# Fitting a Two-Helix Binder to a Greasy, Acid-Lined Helical Surface

The target is a DUF7344 domain-containing protein from Natrialbaceae, a family of salt-loving archaea. The site is mostly helical and poses a mixed chemical problem. Greasy and aromatic side chains want to be covered, but acidic residues sit among them, with a few basic ones nearby. A binder must bury the first group without leaving the charges unanswered.

Target sequence: MDHNDCNSDGSATEAECYFTNLEGSLSTDAILELLTHPYRRAILQYLIDASDETATIDGVTTHLVDRESRQSDDRSDRDRLEIAIIHIHLPMLSEKGIVEYDVRSREIRYRRHEGLEALLGCLRALDST

The binder is a 68-residue miniprotein: helix 1, a short loop, then helix 2.

Starting binder sequence: SPALRAALKMILKMVKDILVKQKKKRKLIKKFYKEGKISEKTGKRLMKRTEDFIKNLKDLRKDLKKAL

The two are predicted to dock like this:
């Protein structure tokens, strides 16, 4: 779409806009990309199971900490995990419209997607051990 | 469950197909960068995203093969 052609100082070429437009589409490949990472699968399942399909950053982080470690008392690991959630995983999910993150309320809301939920259900069988 | 096993086999095929696409995309990004058609900043961003996806796909492929 021409709206993704950057028209600043020639920093965006036709090739750059092509790749940017590919990144913006919600395809089966894009859904699978979101679901390749176990953290993103865990985040989504937590949101799906939550009341009103919403949760706080703290709630999501605690959930992932509990899943990743039964032995560890890692406050520094919690901070690193929270950083990854905020700066890597939530932005990827938000980019495709699967979640909405309100910085002011620190709440994350899942936007229902049947195809994603079907695929997630199958892949969660890999995580059930 | 036979139904779950069939679904996981289908997902494995999807992962393999997407891996092929991503490896081709990686080559194209490198080509366009060498030809000056994409900036260094854009090339680094696209390459990192693509390499992360390839790594995660390979990890998922391993998990799927192990489960099957």
């Amino acid at each position: 779409m021409d709206h993704n052609d950057c028209n600043s100082d020639g920093s965006a070429t036709e090739a750059e806009c092509y790749f940017t437009n590919l990144e913006g589409s919600l395809s089966t490949d894009a859904i699978l990309e979101l679901l390749t990472h176990p953290y993103r699968r865990a985040i989504l399942q937590y949101l799906i199971d939550a009341s009103d399909e919403t949760a706080t950053i703290d709630g999501v982080t605690t959930h992932l900490v509990d899943r990743e470690s039964r032995q560890s008392d890692d406050r520094s690991d919690r901070d690193r995990l929270e950083i990854a959630i905020i700066h890597i995983h939530l932005p990827m999910l938000s980019e495709k419209g699967i979640v909405e993150y309100d910085v002011r309320s620190r709440e994350i809301r899942y936007r229902r997607h049947e195809g994603l939920e079907a695929l997630l259900g199958c892949l969660r069988a890999l995580d059930s051990t | 469950s036979p139904a779950l096993r069939a679904a996981l086999k289908m997902i494995l095929k999807m992962v393999k197909d997407i891996l092929v696409k991503q490896k081709k995309k990686r080559k194209l990004i490198k080509k366009f960068y060498k030809e000056g058609k994409i900036s260094e900043k854009t090339g680094k961003r696209l390459m990192k995203r693509t390499e992360d996806f390839i790594k995660n796909l390979k990890d998922l492929r391993k998990d799927l093969k192990k489960a099957l």

Both the structures and the verdicts on binding in these pages are computed; none of them has been measured.

In the starting model, helix 1 runs from target C122, past L119, L123, L32 and D29, to F19. Helix 2 covers F19, E33 and T36 and ends near L126. Each step below edits the parent sequence, meaning the best design so far.

## The loop and the start of helix 2

Step 1 makes three edits: I38L+L46F+L57S. In the loop, I38 has no lasting contact with the target. On helix 2, L46 lies against target F19 and L57 against target T36. Together the edits are predicted to strengthen binding, and all three are carried into the parent sequence. L38 now reaches target A15, E16 and F19, while F46 covers E16, F19 and E23. S57 keeps only a marginal touch on T36. The likely reason is added greasy and aromatic surface around F19, though the three edits are not tested apart.

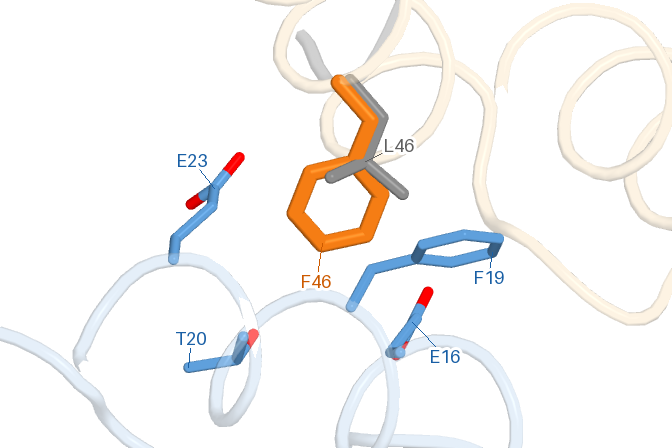
Edit L46F, with the old side chain in gray, the new one in orange and target residues E16, F19, T20 and E23 in blue. In every panel, a dashed line is a polar contact in that particular model; the description keeps to bonds found in a majority of the models.

## The middle of the two helices and the tip of helix 1

Step 2 tries I18R+R49K. I18, on helix 1, rests against target D29 and L32. R49, on helix 2, forms salt bridges with target E33 and E95 and touches M92, with the like charge of K96 close by. The pair underperforms in silico by a wide margin, so the parent sequence stays. The model no longer places the binder reliably, which leaves no contacts to interpret and no way to divide the blame.

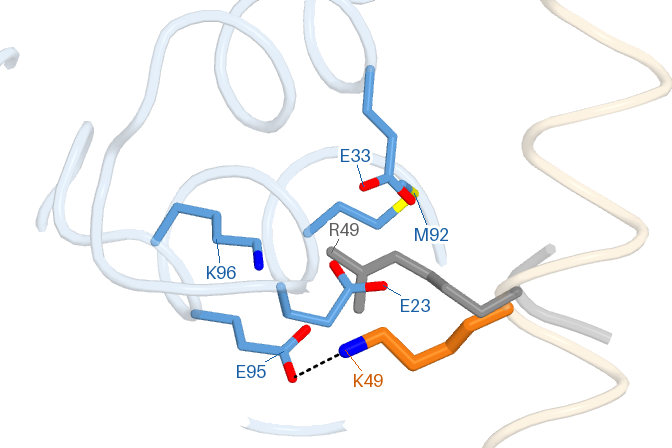
Edit R49K beside target residues E23, E33, M92, E95 and K96.

Step 3 is a single edit, L8Y. L8 sits on helix 1 against target C122. The change is predicted to be harmful, and L8 is kept. Y8 meets target L126 instead of C122, and neighboring L4 loses C122 as well. Tyrosine is bulkier and more polar than leucine, so it probably suits this small greasy spot less well.

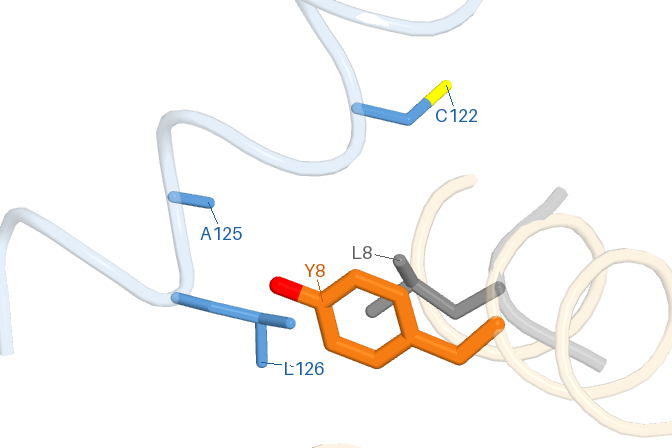
Edit L8Y near target residues C122, A125 and L126.

Step 4 returns to position 18 with I18R+S39R. I18 still covers D29 and L32; S39, in the loop, hydrogen-bonds to target E16 through its backbone and also makes a second hydrogen bond there. The predicted effect is strongly negative, and neither edit is kept. Yet the new contacts look rich: R18 stays on D29 and L32 and adds a salt bridge to D29, while R39 keeps the backbone hydrogen bond and adds a salt bridge to E16. The only listed loss is L38's contact with F19. These contacts do not explain so large a drop, a reminder that more salt bridges need not mean better predicted binding.

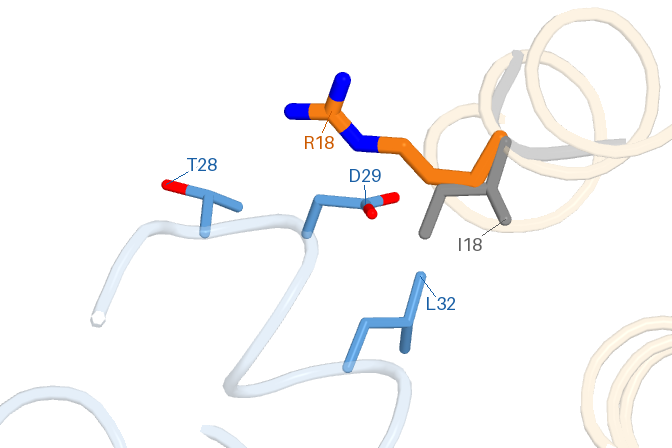
Edit I18R beside target residues T28, D29 and L32.

## Facing F19, E33 and T36

Step 5 combines L28F+I29T+N56F. L28 and I29, on helix 1, both lie against target F19; N56, on helix 2, rests on target T36. The trio is predicted to weaken binding severely, and the parent sequence is unchanged. F28 finds no lasting contact and T29 only grazes F19, although F56 covers both L32 and T36. Farther along helix 1, L4 and L8 lose C122, and I11 loses L123. Threonine is smaller and more polar than isoleucine, which may cost greasy contact with F19, but the share of each edit is unknown.

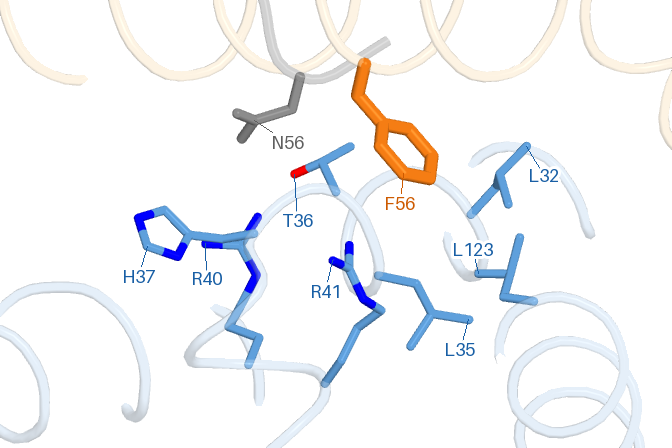
Edit N56F among target residues L32, L35, T36, H37, R40, R41 and L123.

Step 6 replaces two helix 2 residues, R49L+F53L. R49 bridges E33 and E95 and touches M92; F53 lies against E33 and T36. This double edit underperforms in silico and is dropped. L49 has no lasting contact, and L53 retains E33 but not T36. Nearby, R45 loses its salt bridge with target E23, and F46 also leaves E23. A plausible cost is that leucine carries no charge to pair with the acids, though F53L may contribute too.

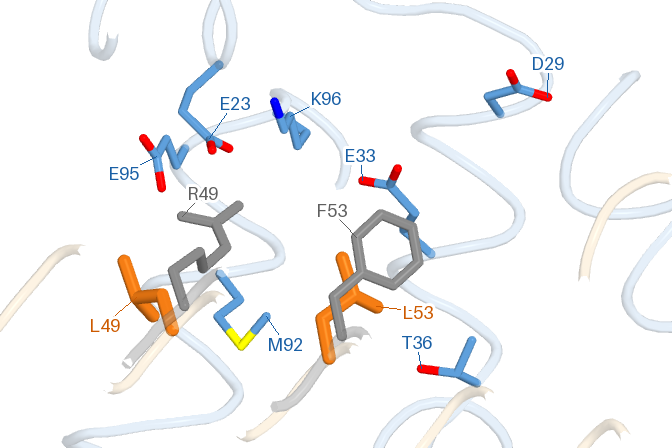
Edits R49L and F53L near target residues E23, D29, E33, T36, M92, E95 and K96.

Step 7 tests F32D+N56S+D63S. On helix 1, F32 covers target A15 and F19. On helix 2, N56 touches T36, and D63 has only a slight contact with L126. The predicted effect is strongly negative; the parent sequence stands. The whole binder shifts in the model. D32 hydrogen-bonds to target Y18, S56 keeps T36 and gains a hydrogen bond to it, and S63 is as peripheral as before. L8 loses C122, and L38 loses A15 and E16. Swapping an aromatic ring for a small acid probably sacrifices greasy cover, but the trio does not isolate that effect.

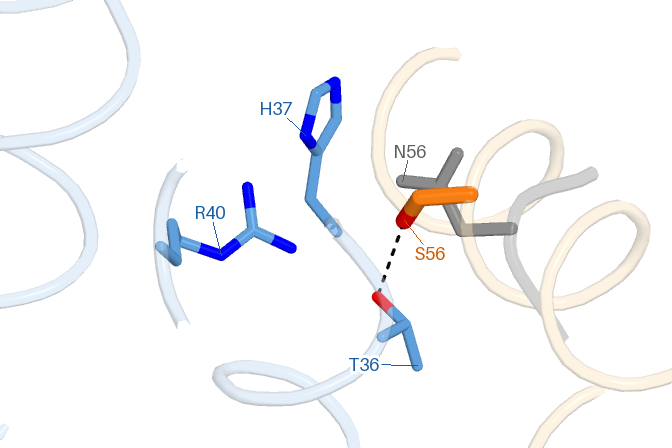
Edit N56S beside target residues T36, H37 and R40.

Step 8 edits helix 1 three times, L4M+K25Y+L28I. L4 touches C122, K25 lies along F19 and L22, and L28 rests on F19. The combination is predicted to be harmful and is not adopted. M4 keeps C122, but Y25 and I28 both lack lasting contacts, and L8 drops away from C122. Lost cover over F19 may be the problem; which edit causes it remains open.

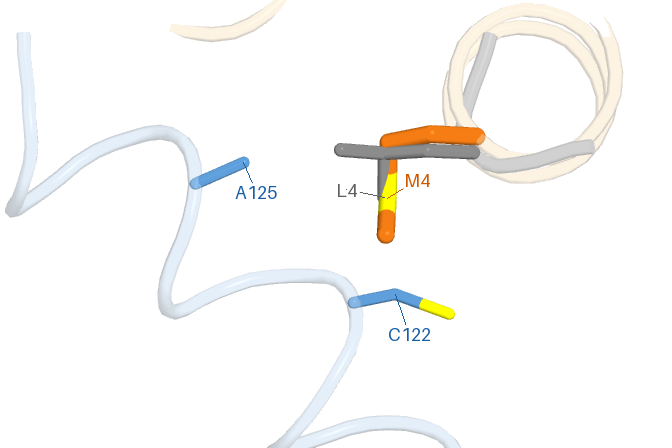
Edit L4M near target residues C122 and A125.

## Helix 1 along L119, C122 and L123

Step 9 joins I11M+R49Q+L60D. I11 sits against target L119 and L123, R49 makes its salt bridges to E33 and E95, and L60 on helix 2 touches T36. The set underperforms in silico by a large margin, so nothing carries over. The binder has no reliable placement, and its new contacts cannot be read. Putting a charge where L60 offers a greasy side chain is one possible cost among three.

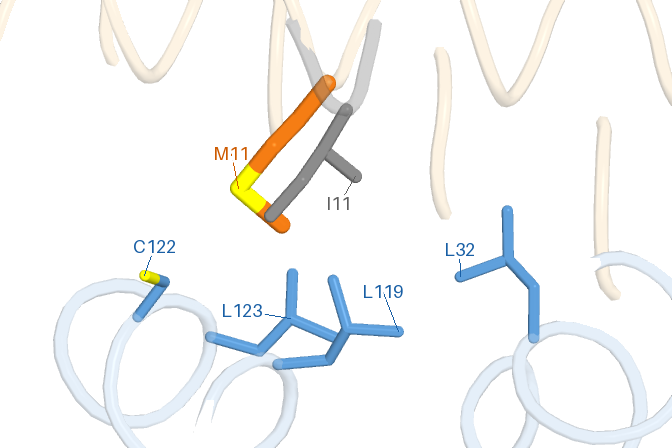
Edit I11M, with the variant laid onto the earlier design's pose near target residues L32, L119, C122 and L123.

Step 10 isolates position 11 with I11V, trimming the side chain that meets L119 and L123. It is predicted to be harmless: the result is level with the parent sequence, which is retained. V11 keeps L119 but loses L123, and L4 loses C122. Valine is slightly smaller yet still greasy, which may be why little changes.

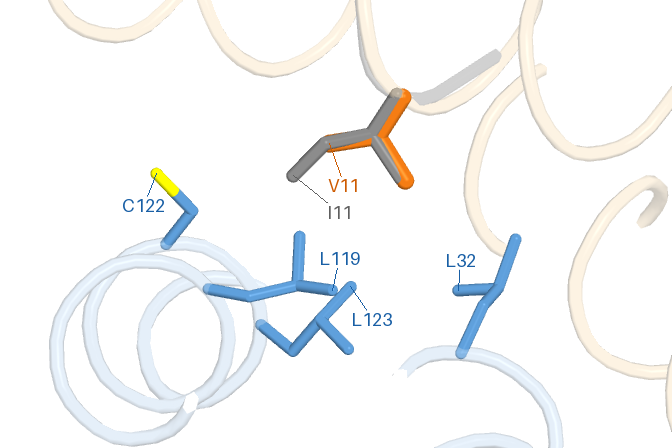
Edit I11V beside target residues L32, L119, C122 and L123.

Step 11 is another lone edit, L4E, at the residue that rests on C122. Its predicted effect is neutral, and the parent sequence again remains. E4 has no lasting contact, and L8 loses C122 too. Since a charged residue is tolerated here, L4's own contact may count for little in this version of the binder.

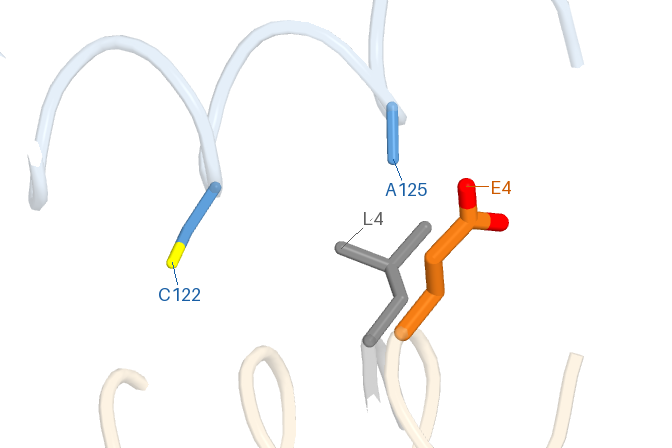
Edit L4E near target residues C122 and A125.

Step 12 pairs A7F+K37T. A7, on helix 1, only grazes C122; K37, in the loop, hydrogen-bonds to target T13 through its backbone. The pair is predicted to weaken binding markedly and is set aside. F7 now lies against C122, but L8 loses that residue and F53 loses T36. T37 preserves the backbone hydrogen bond. The large ring at position 7 may crowd its neighbor, although K37T is not cleared.

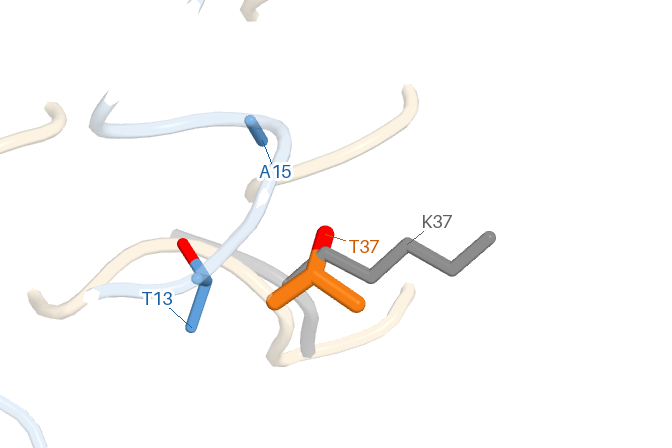
Edit K37T beside target residues T13 and A15.

## Back to the center, the loop and helix 2

Step 13 brings I18D+F32M+S39E. I18 covers D29 and L32, F32 covers A15 and F19, and S39 hydrogen-bonds to E16. In silico the trio falls far below the parent sequence, which is kept. D18 only brushes D29 and L32, while M32 and E39 have no lasting contacts. K25 and I29 also lose F19, and L38 loses A15. An acid facing target D29 probably brings repulsion, but the other two edits may share the cost.

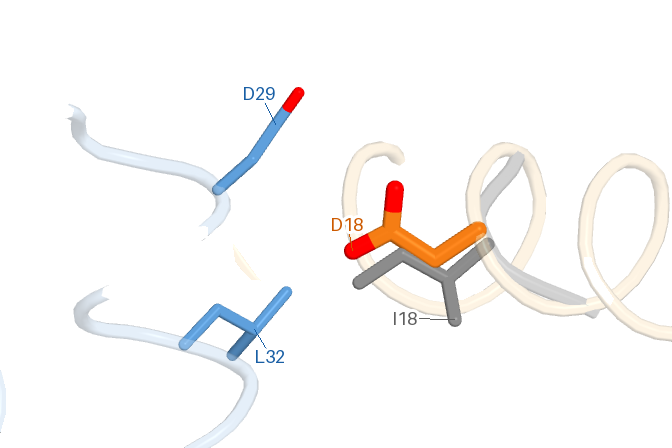
Edit I18D, with the old binder laid onto the new pose beside target residues D29 and L32.

Step 14 changes helix 2 with F46Y+L60E+L64I. F46 covers E16, F19 and E23; L60 touches T36; L64 meets L126. The predicted effect is strongly negative, and all three edits are discarded. As the binder cannot be placed reliably, the contacts offer no explanation. A charge at position 60 is again a suspect, not a proven cause.

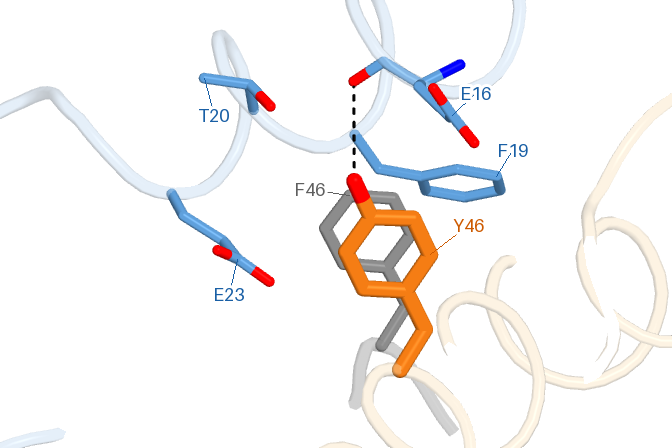
Edit F46Y near target residues E16, F19, T20 and E23.

Step 15 makes N56S alone, at the residue resting on T36. The outcome is no real change, and N56 stays in the parent sequence. S56 keeps T36, hydrogen-bonds to it and also touches H37. Elsewhere, Q22 gains a hydrogen bond to E33, while R49 loses its salt bridge to E33 and F53 loses T36. One small polar residue replaces another, which probably explains the tolerance. It also makes N56S a less likely main cause of the loss in step 7.

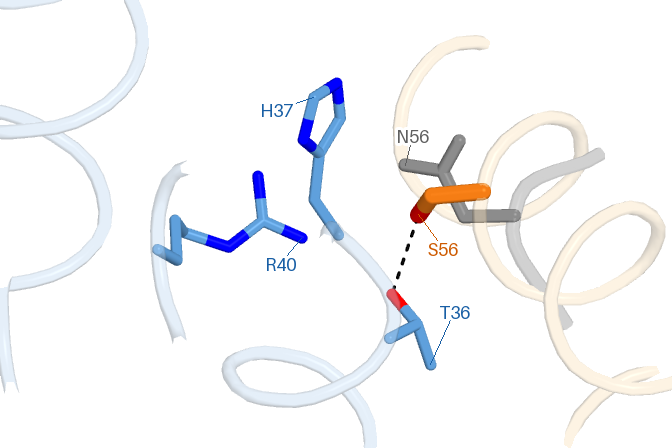
Edit N56S beside target residues T36, H37 and R40.

Step 16 combines A7G+S39D. A7 has its slight touch on C122, and S39 its hydrogen bonds to E16. The pair outperforms the parent sequence in silico, so both edits are carried forward. G7 still only skims C122, and D39 has no lasting contact at all. The contacts do not account for this gain, nor do they show which edit supplies it.

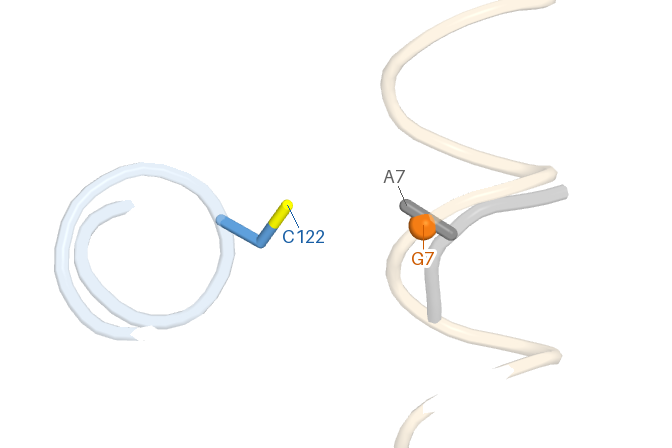
Edit A7G near target residue C122.

## Helix 1 around E14, Y18 and F19

Step 17 tests K25Y alone in the updated parent sequence. K25 lies against F19 and forms a salt bridge with target E23. The edit is predicted to be helpful and joins the parent sequence. Y25 hydrogen-bonds to target E14 and covers E14, A15, Y18 and F19. Around it, K24 gains a salt bridge with E14, while K21 and Q22 reach Y18. L28 and F32 give up F19, and M14 gives up L32. An aromatic ring with a polar hydroxyl likely suits this mixed patch. In step 8, with different companions, Y25 had no such contacts.

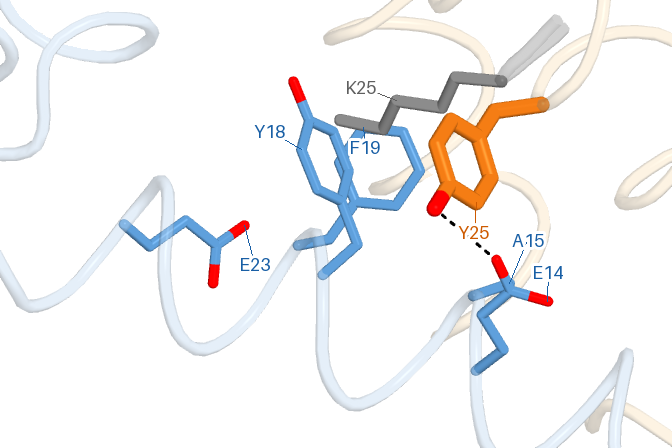
Edit K25Y beside target residues E14, A15, Y18, F19 and E23.

Step 18 applies I11V+F46Y+R49Y. I11 meets L119 and L123, and F46 covers E16 and F19. R49 touches F19 and E23 and bridges E33 and E95. The trio is predicted to be very harmful, and the parent sequence holds. V11 keeps L123, Y46 keeps F19, and Y49 touches L22 and E33, with a hydrogen bond to E33. L4 and L8 lose C122, and L38 loses E16. Tyrosine cannot replace arginine's positive charge between two acids, a likely but unisolated cost.

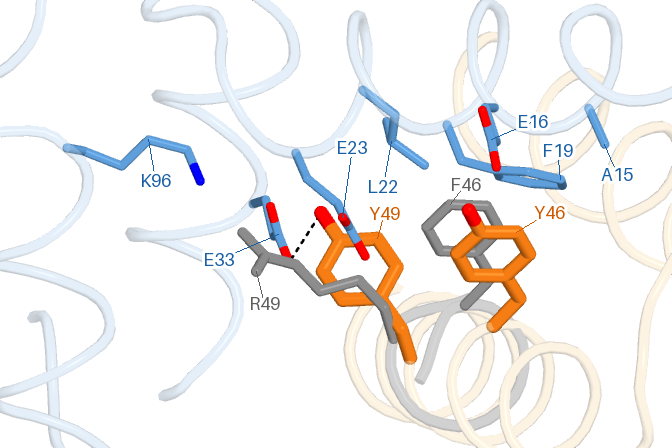
Edits R49Y and F46Y near target residues A15, E16, F19, L22, E23, E33 and K96.

Step 19 pairs L4S+K37Y. L4 rests on C122 and A125; K37 just grazes A12. Binding is predicted to weaken greatly, so neither edit is accepted. Neither new residue has a lasting contact. L8 trades C122 for L123, and K21 and Q22 both lose Y18. Serine gives up greasy surface, but L4E was tolerated earlier, so the contacts do not settle which edit matters.

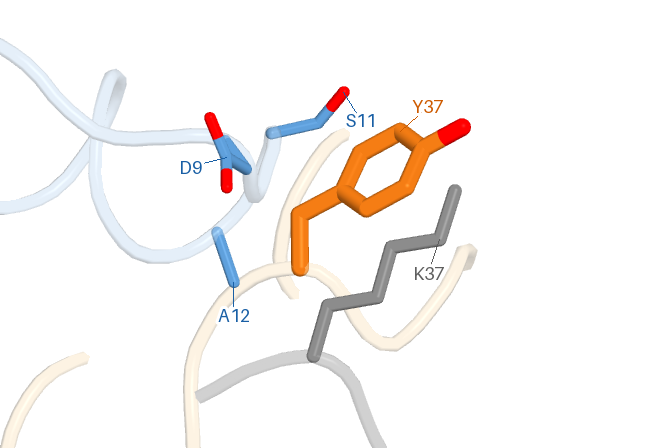
Edit K37Y beside target residues D9, S11 and A12.

## What this target wants from a binder

The best design is the one from step 17. It carries A7G, K25Y, I38L, S39D, L46F and L57S, and is predicted to bind far better than the starting sequence.

Final binder sequence: SPALRAGLKMILKMVKDILVKQKKYRKLIKKFYKEGKLDEKTGKRFMKRTEDFIKNSKDLRKDLKKAL

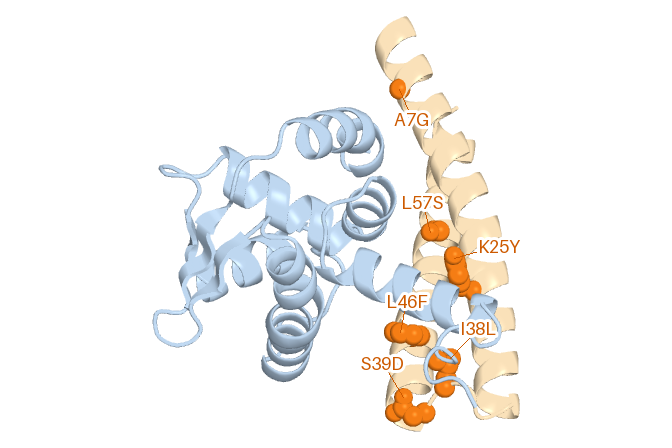
The whole final complex, with the target in pale blue, the binder in pale orange and the side chains that differ from the start as orange spheres.

The predictions favor greasy cover along helix 1. L8 works better than tyrosine against C122, and I11 can shrink to valine without clear cost when changed alone. At position 18, isoleucine is the safer choice against D29 and L32: arginine and aspartate both appear only in strongly losing combinations. Position 4 tolerates glutamate alone, but its loss alongside K37Y urges caution.

Around F19, aromatic side chains look useful. Y25 has the clearest support because it is tested alone, while F46 arrives with two other edits. F32 also seems worth keeping, since its replacements appear only in losing groups.

On helix 2, a positive charge that can answer E33 and E95 is a sensible default. Lysine, leucine, glutamine and tyrosine at position 49 all accompany losses, though never alone. Position 60 is best left greasy, as both acids tried there belong to failed groups. Position 56 accepts a small polar residue.

The loop is less clear. S39D belongs to a favorable pair, whereas arginine and glutamate there belong to losing sets. The predictions advise against judging a design by its contact pattern alone, and favor testing edits singly before trusting any explanation.